Target, a bacterial DUF1415 domain-containing protein: MVLTVRSWVERTVIRLGLCPFAGKVFREGTIHYQVTAAATEEALLEALAAELGRVEETTLLIHPHVLTEFDAYNAFLDRADALLEALNLTGAYQIASFHPDYRFDQVAPDDPANRTNRSPFPMLHILREDRLGEAIDSYPDVHLIPERNIALMRKLGGAS
Starting binder, a 74-residue minibinder: GRERVLREYREGFAEMEELEKVAADPKKRERLAKVYFMLFRVLRALKRLGIEEEALELWRKLMKVSHNFGILNW

In silico complex, binder last:
Amino acid sequence: MVLTVRSWVERTVIRLGLCPFAGKVFREGTIHYQVTAAATEEALLEALAAELGRVEETTLLIHPHVLTEFDAYNAFLDRADALLEALNLTGAYQIASFHPDYRFDQVAPDDPANRTNRSPFPMLHILREDRLGEAIDSYPDVHLIPERNIALMRKLGGAS
Amino acid sequence: GRERVLREYREGFAEMEELEKVAADPKKRERLAKVYFMLFRVLRALKRLGIEEEALELWRKLMKVSHNFGILNW
């Protein structure tokens, strides 16, 4: 599973230019890949809490056996955010969502736009807020990245 | 100042809520992302000023917008 996710990061996220910051962390080997056997939402929260005890790395928490349906996964994110609140971590981390059936709100499920967040397995991307702040401060027009990525996925999906 | 930060919070929060309703339009979704990142800077300012209740409300809002509209699709 780690090799499949790593290949997806290289071939989709980096090669297609979805994340302008990912190439360096990928080459340096600083992305932490963690697979959990969690089969319940409660076990996944425990696995998330364990990863949040680490303050040093970007983490992909891969959970192939729970929240395999996107609507349940997306609803669970409220519980993940509540865990950050309970641990007093709202100033330290955020969670970005990646799921094989990811769907943007107000976008059709079969729209190629959704591919920007469609990972090989359900997973939680744990982001450091200080690194996000640095990226926002240092990258001109960071707000253009989301729609640029959507447009790229639509172009590739239409060009088939 | 404190008054400017609170004004930016109130105005930005209201604009974000309106943009969420029309996010099918690519220009509105691009604007939503711009307001998101501006409000992230406001969140940091609220925290520095010790305005904790508003900071928590804003953080919660930013998380929901990010989850639903893939603002961090990178």

Every structure, contact and verdict below is a computed prediction, not a laboratory measurement. Whether any of these designs binds in reality is unknown.

The site on the target is a mix of acid and grease. One helix presents D78, D81 and E85, with L77 and L84 among them. Further helices supply E129, D137 and E147 around a nonpolar patch of L132, I136 and V142. Beside these run a strand, Y93 to F98, and a loop that includes Y102, D105 and Q106.

The binder meets this surface with three helices and a short C-terminal tail. The end of helix 1 and the loop after it bond through their backbone to the target's Q106. Helix 2 sets F37 and F40 on the nonpolar patch, flanked by R29, R44 and K47, which pair with E147, D137 and E129. Helix 3 lays W59, M63 and H67 along the acidic helix, with R60 and K64 pairing with E85 and D78. In the tail, W74 sits against C19, F21 and L132. This starting binder is the first reference.

The first mutant carries I71→Y. I71 lies in the tail, where it makes only slight contact with the target's P146. The substitution is predicted to be neutral, and the reference stays. Y71 rests more fully on P146, while R29 elsewhere loses its salt bridge with E147. The added aromatic contact and the lost charge pair may roughly cancel.

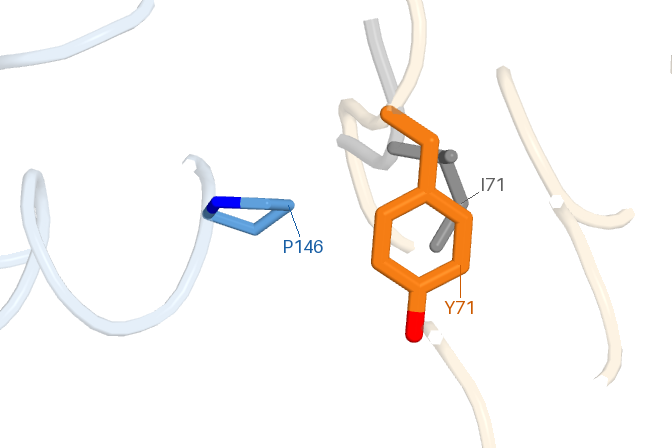
Substitution I71→Y beside the target's P146, with the old side chain in gray, the new one in orange and the target residue in blue. In every panel, a dashed line is a polar contact in that particular model; the text follows the consensus of the predictions, so the two can differ.

The next mutant combines R41→H/H67→F. R41, on helix 2, sits at the edge of I136 and D137. H67, on helix 3, touches L77 and D81, hydrogen-bonds to D81, and bonds through its backbone to Y102. The pair is predicted to be deleterious, so the reference is kept. F67 gains a broad set of neighbours, including Y73, L77, I95 and L124, but loses D81; H41 sits much as R41 did. A likely reason is that phenylalanine has no polar group to offer the aspartate, though the two substitutions are not separated here.

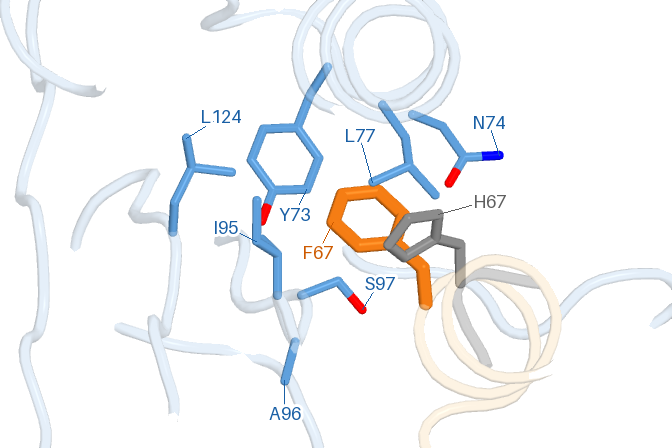
Substitution H67→F among the target's Y73, N74, L77, I95, A96, S97 and L124.

In the mutant E30→D/F69→W, both changes are on helices. E30 lies against L144 from helix 2, and F69 covers D105 from the end of helix 3. The modelled interface deteriorates, and the reference is unchanged. W69 reaches Q106 as well as D105, yet the backbone bonds from E20, A23 and A24 to Q106 all disappear. D30 leaves L144 and sits against E147, acid beside acid. Either the bulkier ring or the misplaced charge could be at fault; the double change cannot say which.

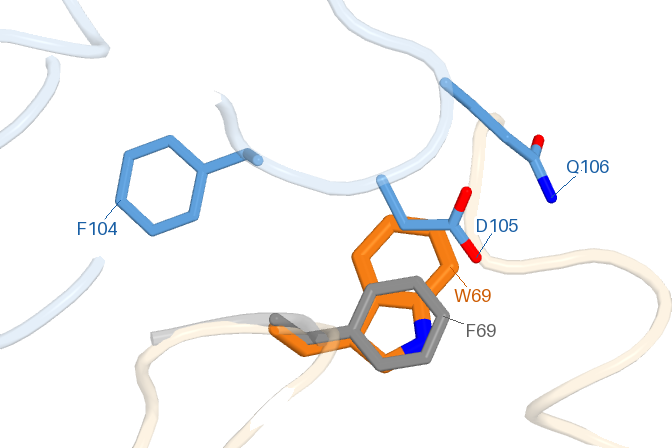
Substitution F69→W near the target's F104, D105 and Q106.

V22→T/R29→Y changes the end of helix 1 and the start of helix 2. V22 only grazes Q106, while R29 lies along E147 and forms a salt bridge with it. This mutant is less likely to bind, by the model, and the reference stands. T22 behaves like V22. Y29 turns to I150 and gives up E147, and the backbone bonds from A23 and A24 to Q106 are lost. Replacing a positive charge with a neutral ring beside a glutamate is a plausible cause, but not an isolated one.

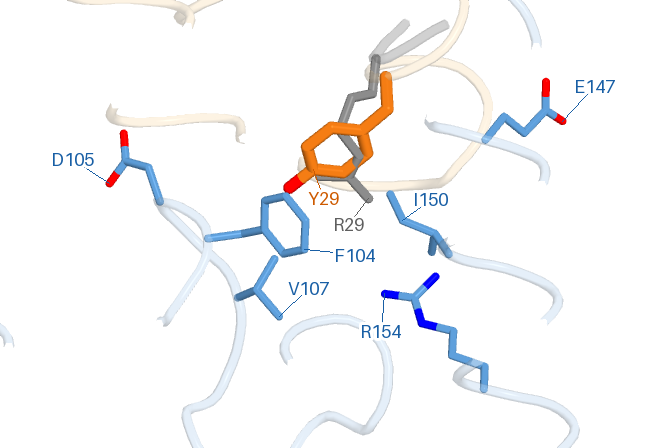
Substitution R29→Y near the target's F104, D105, V107, E147, I150 and R154.

Another pair is E30→W/M63→A. E30 contacts L144, and M63, in the middle of helix 3, covers D81 and Q94. The prediction is strongly deleterious, and the reference remains. W30 moves onto H143 and E147, whereas A63 keeps only a trace of contact with D81. The shortened side chain at 63 probably leaves a gap, although the large tryptophan may also contribute.

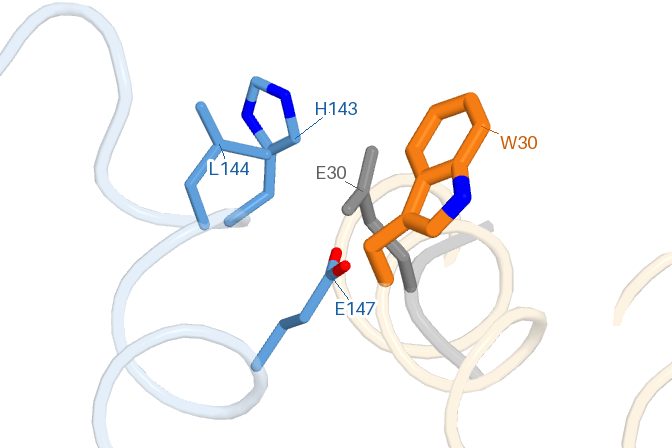
Substitution E30→W near the target's H143, L144 and E147.

H67→R is tested on its own. As before, H67 touches L77 and D81, hydrogen-bonds to D81 and bonds through its backbone to Y102. The mutant is expected to leave affinity about where it was, so the reference does not move. R67 stays on L77, forms a salt bridge with D81, and adds a side-chain bond to the backbone of I95; its own backbone bond to Y102 survives. Against that, W59 and R60 lose packing on E85, and N68 loses its bond to N74. These losses may offset the better charge match.

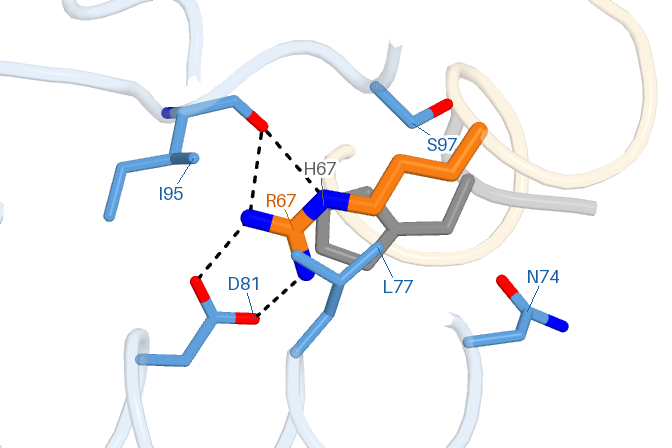
Substitution H67→R near the target's N74, L77, D81, I95 and S97.

H67→Y alters the same residue, again from histidine. The substitution is predicted to be neutral, and the reference is retained. Y67 holds every contact H67 had, including the hydrogen bond to D81, and also touches I95. Tyrosine is aromatic yet carries a hydroxyl, which probably lets it stand in for histidine here.

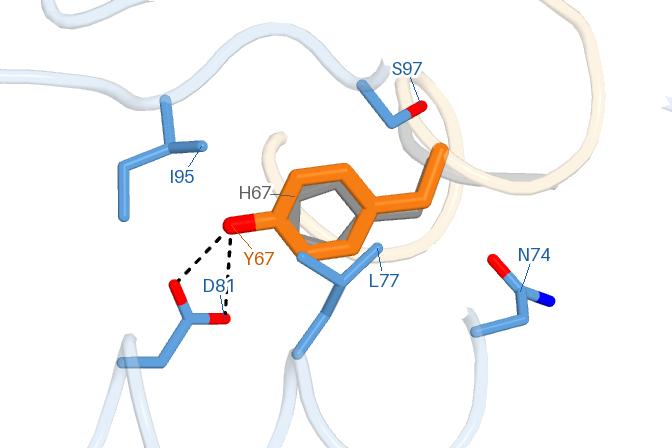
Substitution H67→Y near the target's N74, L77, D81, I95 and S97.

K47→R lies toward the end of helix 2. K47 forms a salt bridge with E129 and a side-chain hydrogen bond to the backbone of T90. This substitution is predicted to be beneficial, and the K47→R mutant becomes the new reference. R47 makes the same two interactions, with the positive charge preserved. The listed contacts therefore do not explain the gain.

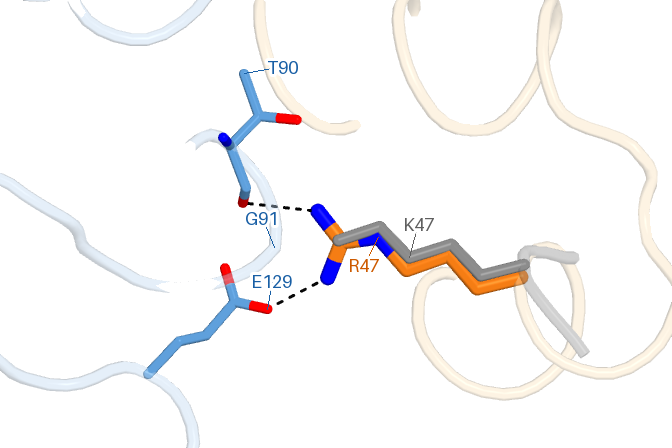
Substitution K47→R near the target's T90, G91 and E129.

On this new reference, F69→H/L72→K changes the end of helix 3 and the tail. F69 rests on D105, and L72 on L132. The combination comes out neutral, and the reference holds. H69 still covers D105, while K72 shifts to L127; the backbone bond from H67 to Y102 and the bond from N73 to N149 are lost. Lysine's long carbon chain may be enough to preserve some nonpolar contact at 72.

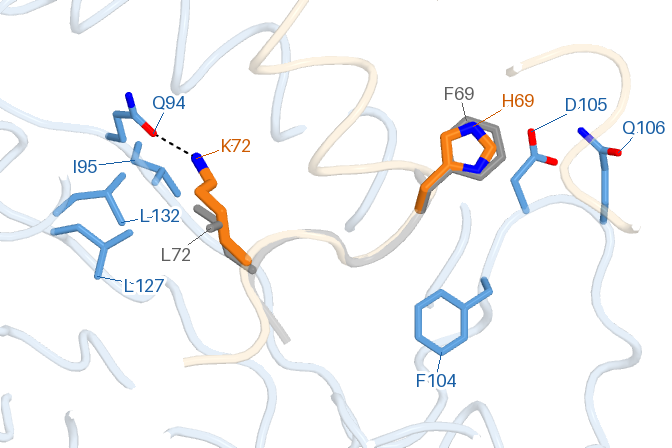
Substitutions L72→K and F69→H near the target's Q94, I95, F104, D105, Q106, L127 and L132.

R47→T/W74→Y affects two distant points. R47 holds E129 and the backbone of T90, and W74 sits against C19, F21 and L132. The modelled interface deteriorates badly, and the reference is kept. Y74 retains all three of its neighbours, adds L127, and gains a backbone bond to H125. T47, in contrast, has no steady contact with the target. The loss of charge and reach opposite E129 is the likelier cause, though the two changes were made together.

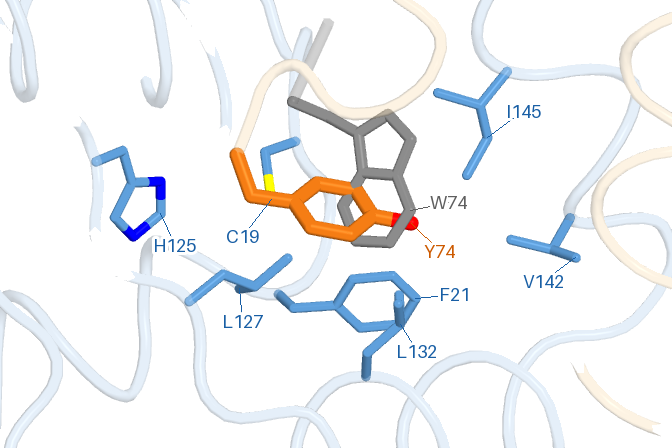
Substitution W74→Y near the target's C19, F21, H125, L127, L132, V142 and I145.

W59→Y sits on helix 3. W59 covers D81, L84, E85 and T90, and its side chain bonds to the backbone of T90. The mutant is expected to reduce affinity, leaving the reference in place. Y59 keeps T90 alone among those packing partners, and its side-chain bond moves to the backbone of Y93. The smaller ring probably covers too little of this surface.

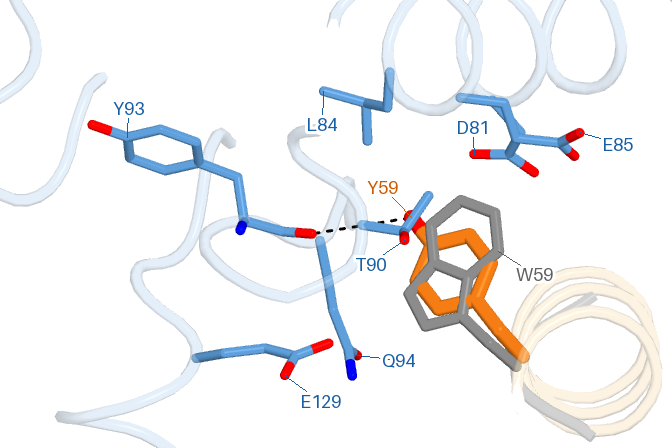
Substitution W59→Y near the target's D81, L84, E85, T90, Y93, Q94 and E129.

The mutant A24→I/L56→M changes a loop residue and the start of helix 3. A24 bonds to Q106 through its backbone, and L56 lies on E85. It is predicted to be deleterious, so the reference stays. Yet I24 keeps the backbone bond, and M56 keeps E85 while adding T90. Nothing in these contacts accounts for the decline, nor do they show which residue is responsible.

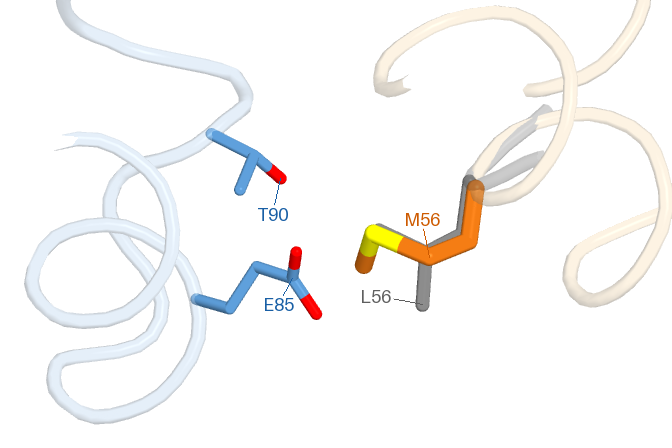
Substitution L56→M near the target's E85 and T90.

H67→V returns to helix 3, where H67 still touches L77 and D81, bonds to D81, and bonds through its backbone to Y102. By the model this mutant is far less likely to bind, and the reference is unchanged. V67 keeps L77 and the backbone bond but has no contact with D81. Valine is small and nonpolar, so it probably leaves the aspartate without a partner.

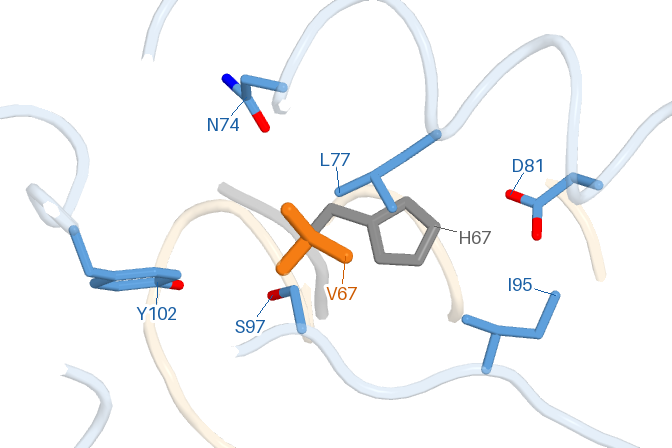
Substitution H67→V near the target's N74, L77, D81, I95, S97 and Y102.

F37→V is on helix 2, where F37 covers I136, V142 and H143. The prediction is neutral, and the reference stays as it is. V37 keeps V142 and H143 but gives up I136, which R41 and L72 now touch instead. That nearby cover may compensate for the smaller side chain.

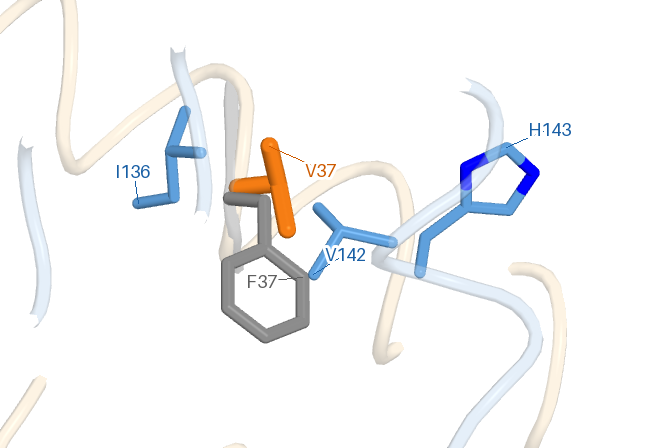
Substitution F37→V near the target's I136, V142 and H143.

F13→Y/H67→R pairs a helix 1 residue that has no steady target contact with the familiar position on helix 3. The double mutant is expected to enhance affinity, and it becomes the new reference. Y13 still does not touch the target. R67 forms a salt bridge with D81, bonds through its side chain to the backbone of I95, touches L77 and S97, and keeps its backbone bond to Y102. In the tail, I71, L72 and N73 gain contacts with P146, I136 and A96. A positive charge facing D81 is a reasonable part of the explanation, but H67→R alone was neutral on the earlier reference, so the credit cannot be assigned.

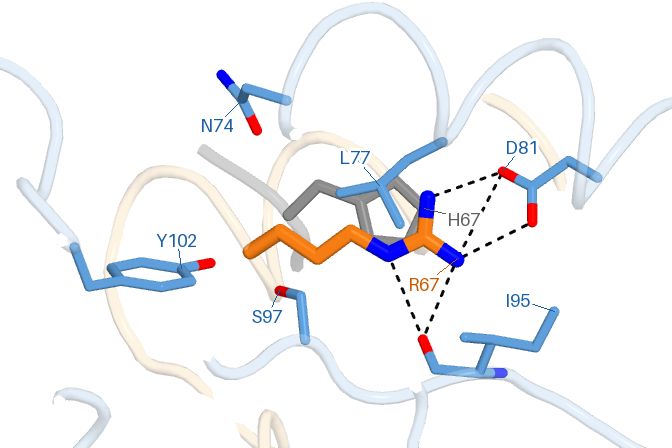
Substitution H67→R, made together with F13→Y, near the target's N74, L77, D81, I95, S97 and Y102.

A33→K lies on helix 2, where A33 sits against H143. The substitution is predicted to be strongly deleterious, and the reference stands. K33 does form a salt bridge with E147 and touches P146, but H143 is lost, E30 leaves L144, and R67 loses both I95 and S97. The long side chain probably does not fit where a small one did, and the new charge pair does not make up for it.

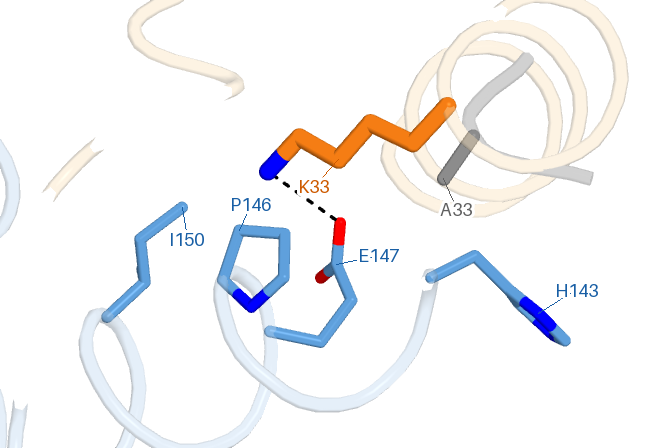
Substitution A33→K near the target's H143, P146, E147 and I150.

R29→Y/R67→D removes two positive charges. R29 pairs with E147 and bonds to the backbone of D105; R67 pairs with D81 and bonds to the backbone of I95. The modelled interface deteriorates sharply, and the reference is kept. Y29 still touches E147, and now I150, but without a charge pair. D67 keeps L77 and sits close to D78 and D81. Repulsion between these acids is the likeliest reason, with the change at 29 a possible contributor.

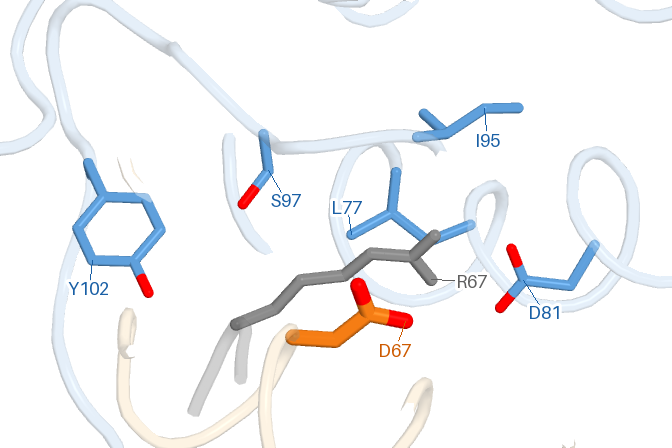
Substitution R67→D near the target's L77, D81, I95, S97 and Y102.

F37→Y/K64→R changes one residue on helix 2 and one on helix 3. F37 covers I136, V142 and H143, and K64 pairs with D78. The mutant is predicted to be neutral, so the reference does not change. Y37 keeps all three neighbours. R64 keeps D78 and adds bonds to N74, while R67, L72 and N73 lose contacts with S97, I136 and A96. Those gains and losses may balance.

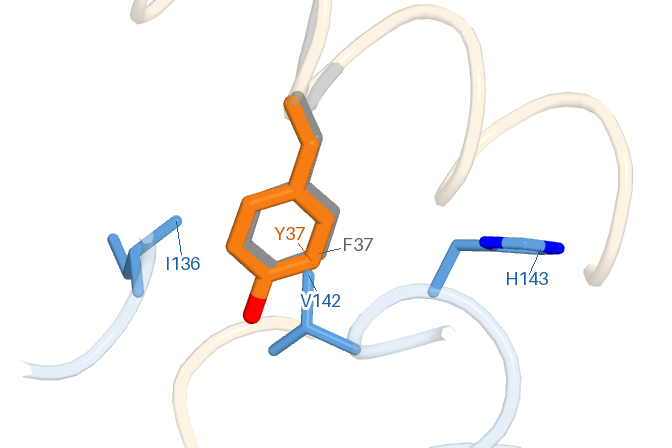
Substitution F37→Y near the target's I136, V142 and H143.

The best design overall is the reference carrying F13→Y, K47→R and H67→R, with a large predicted improvement over the starting binder.

Best design: GRERVLREYREGYAEMEELEKVAADPKKRERLAKVYFMLFRVLRALRRLGIEEEALELWRKLMKVSRNFGILNW

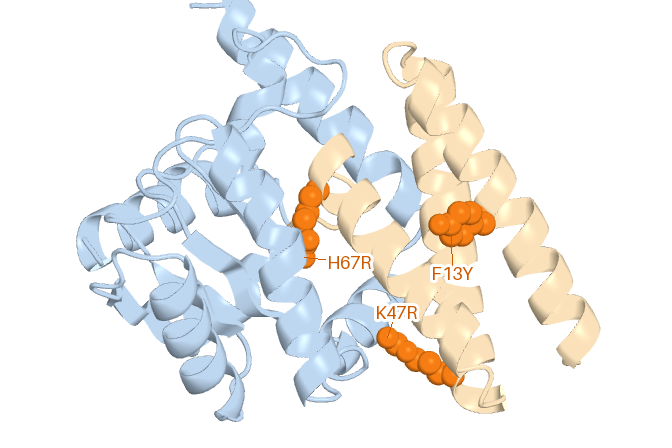
The whole final complex, with the target in pale blue, the binder in pale orange, and the side chains that differ from the start shown as orange spheres.

What the predictions favor on this target is positive charge set against its acids, with broad nonpolar cover between. Position 47 does best with arginine, facing E129 and T90; threonine there came with a steep predicted loss, though alongside a change at 74. Position 67 needs a side chain that can engage D81. Histidine, tyrosine and arginine all serve, and arginine is part of the best design; valine fails clearly, and phenylalanine and aspartate fail in company with other changes. Position 59 wants the full width of tryptophan. Position 33 should stay small, even with E147 within reach of a lysine.

Other positions are less settled. Arginine at 29 looks worth keeping, since both mutants with tyrosine there fare worse, but each carried a second change, and loss of its salt bridge alone need not hurt. Methionine at 63 and glutamate at 30 are also prudent to keep, on similarly shared evidence. Position 37 tolerates valine or tyrosine, and 71 accepts tyrosine. Above all, avoid acids facing D78 and D81, nonpolar side chains that leave D81 unanswered, and the assumption that one new salt bridge will repay a disturbed fit.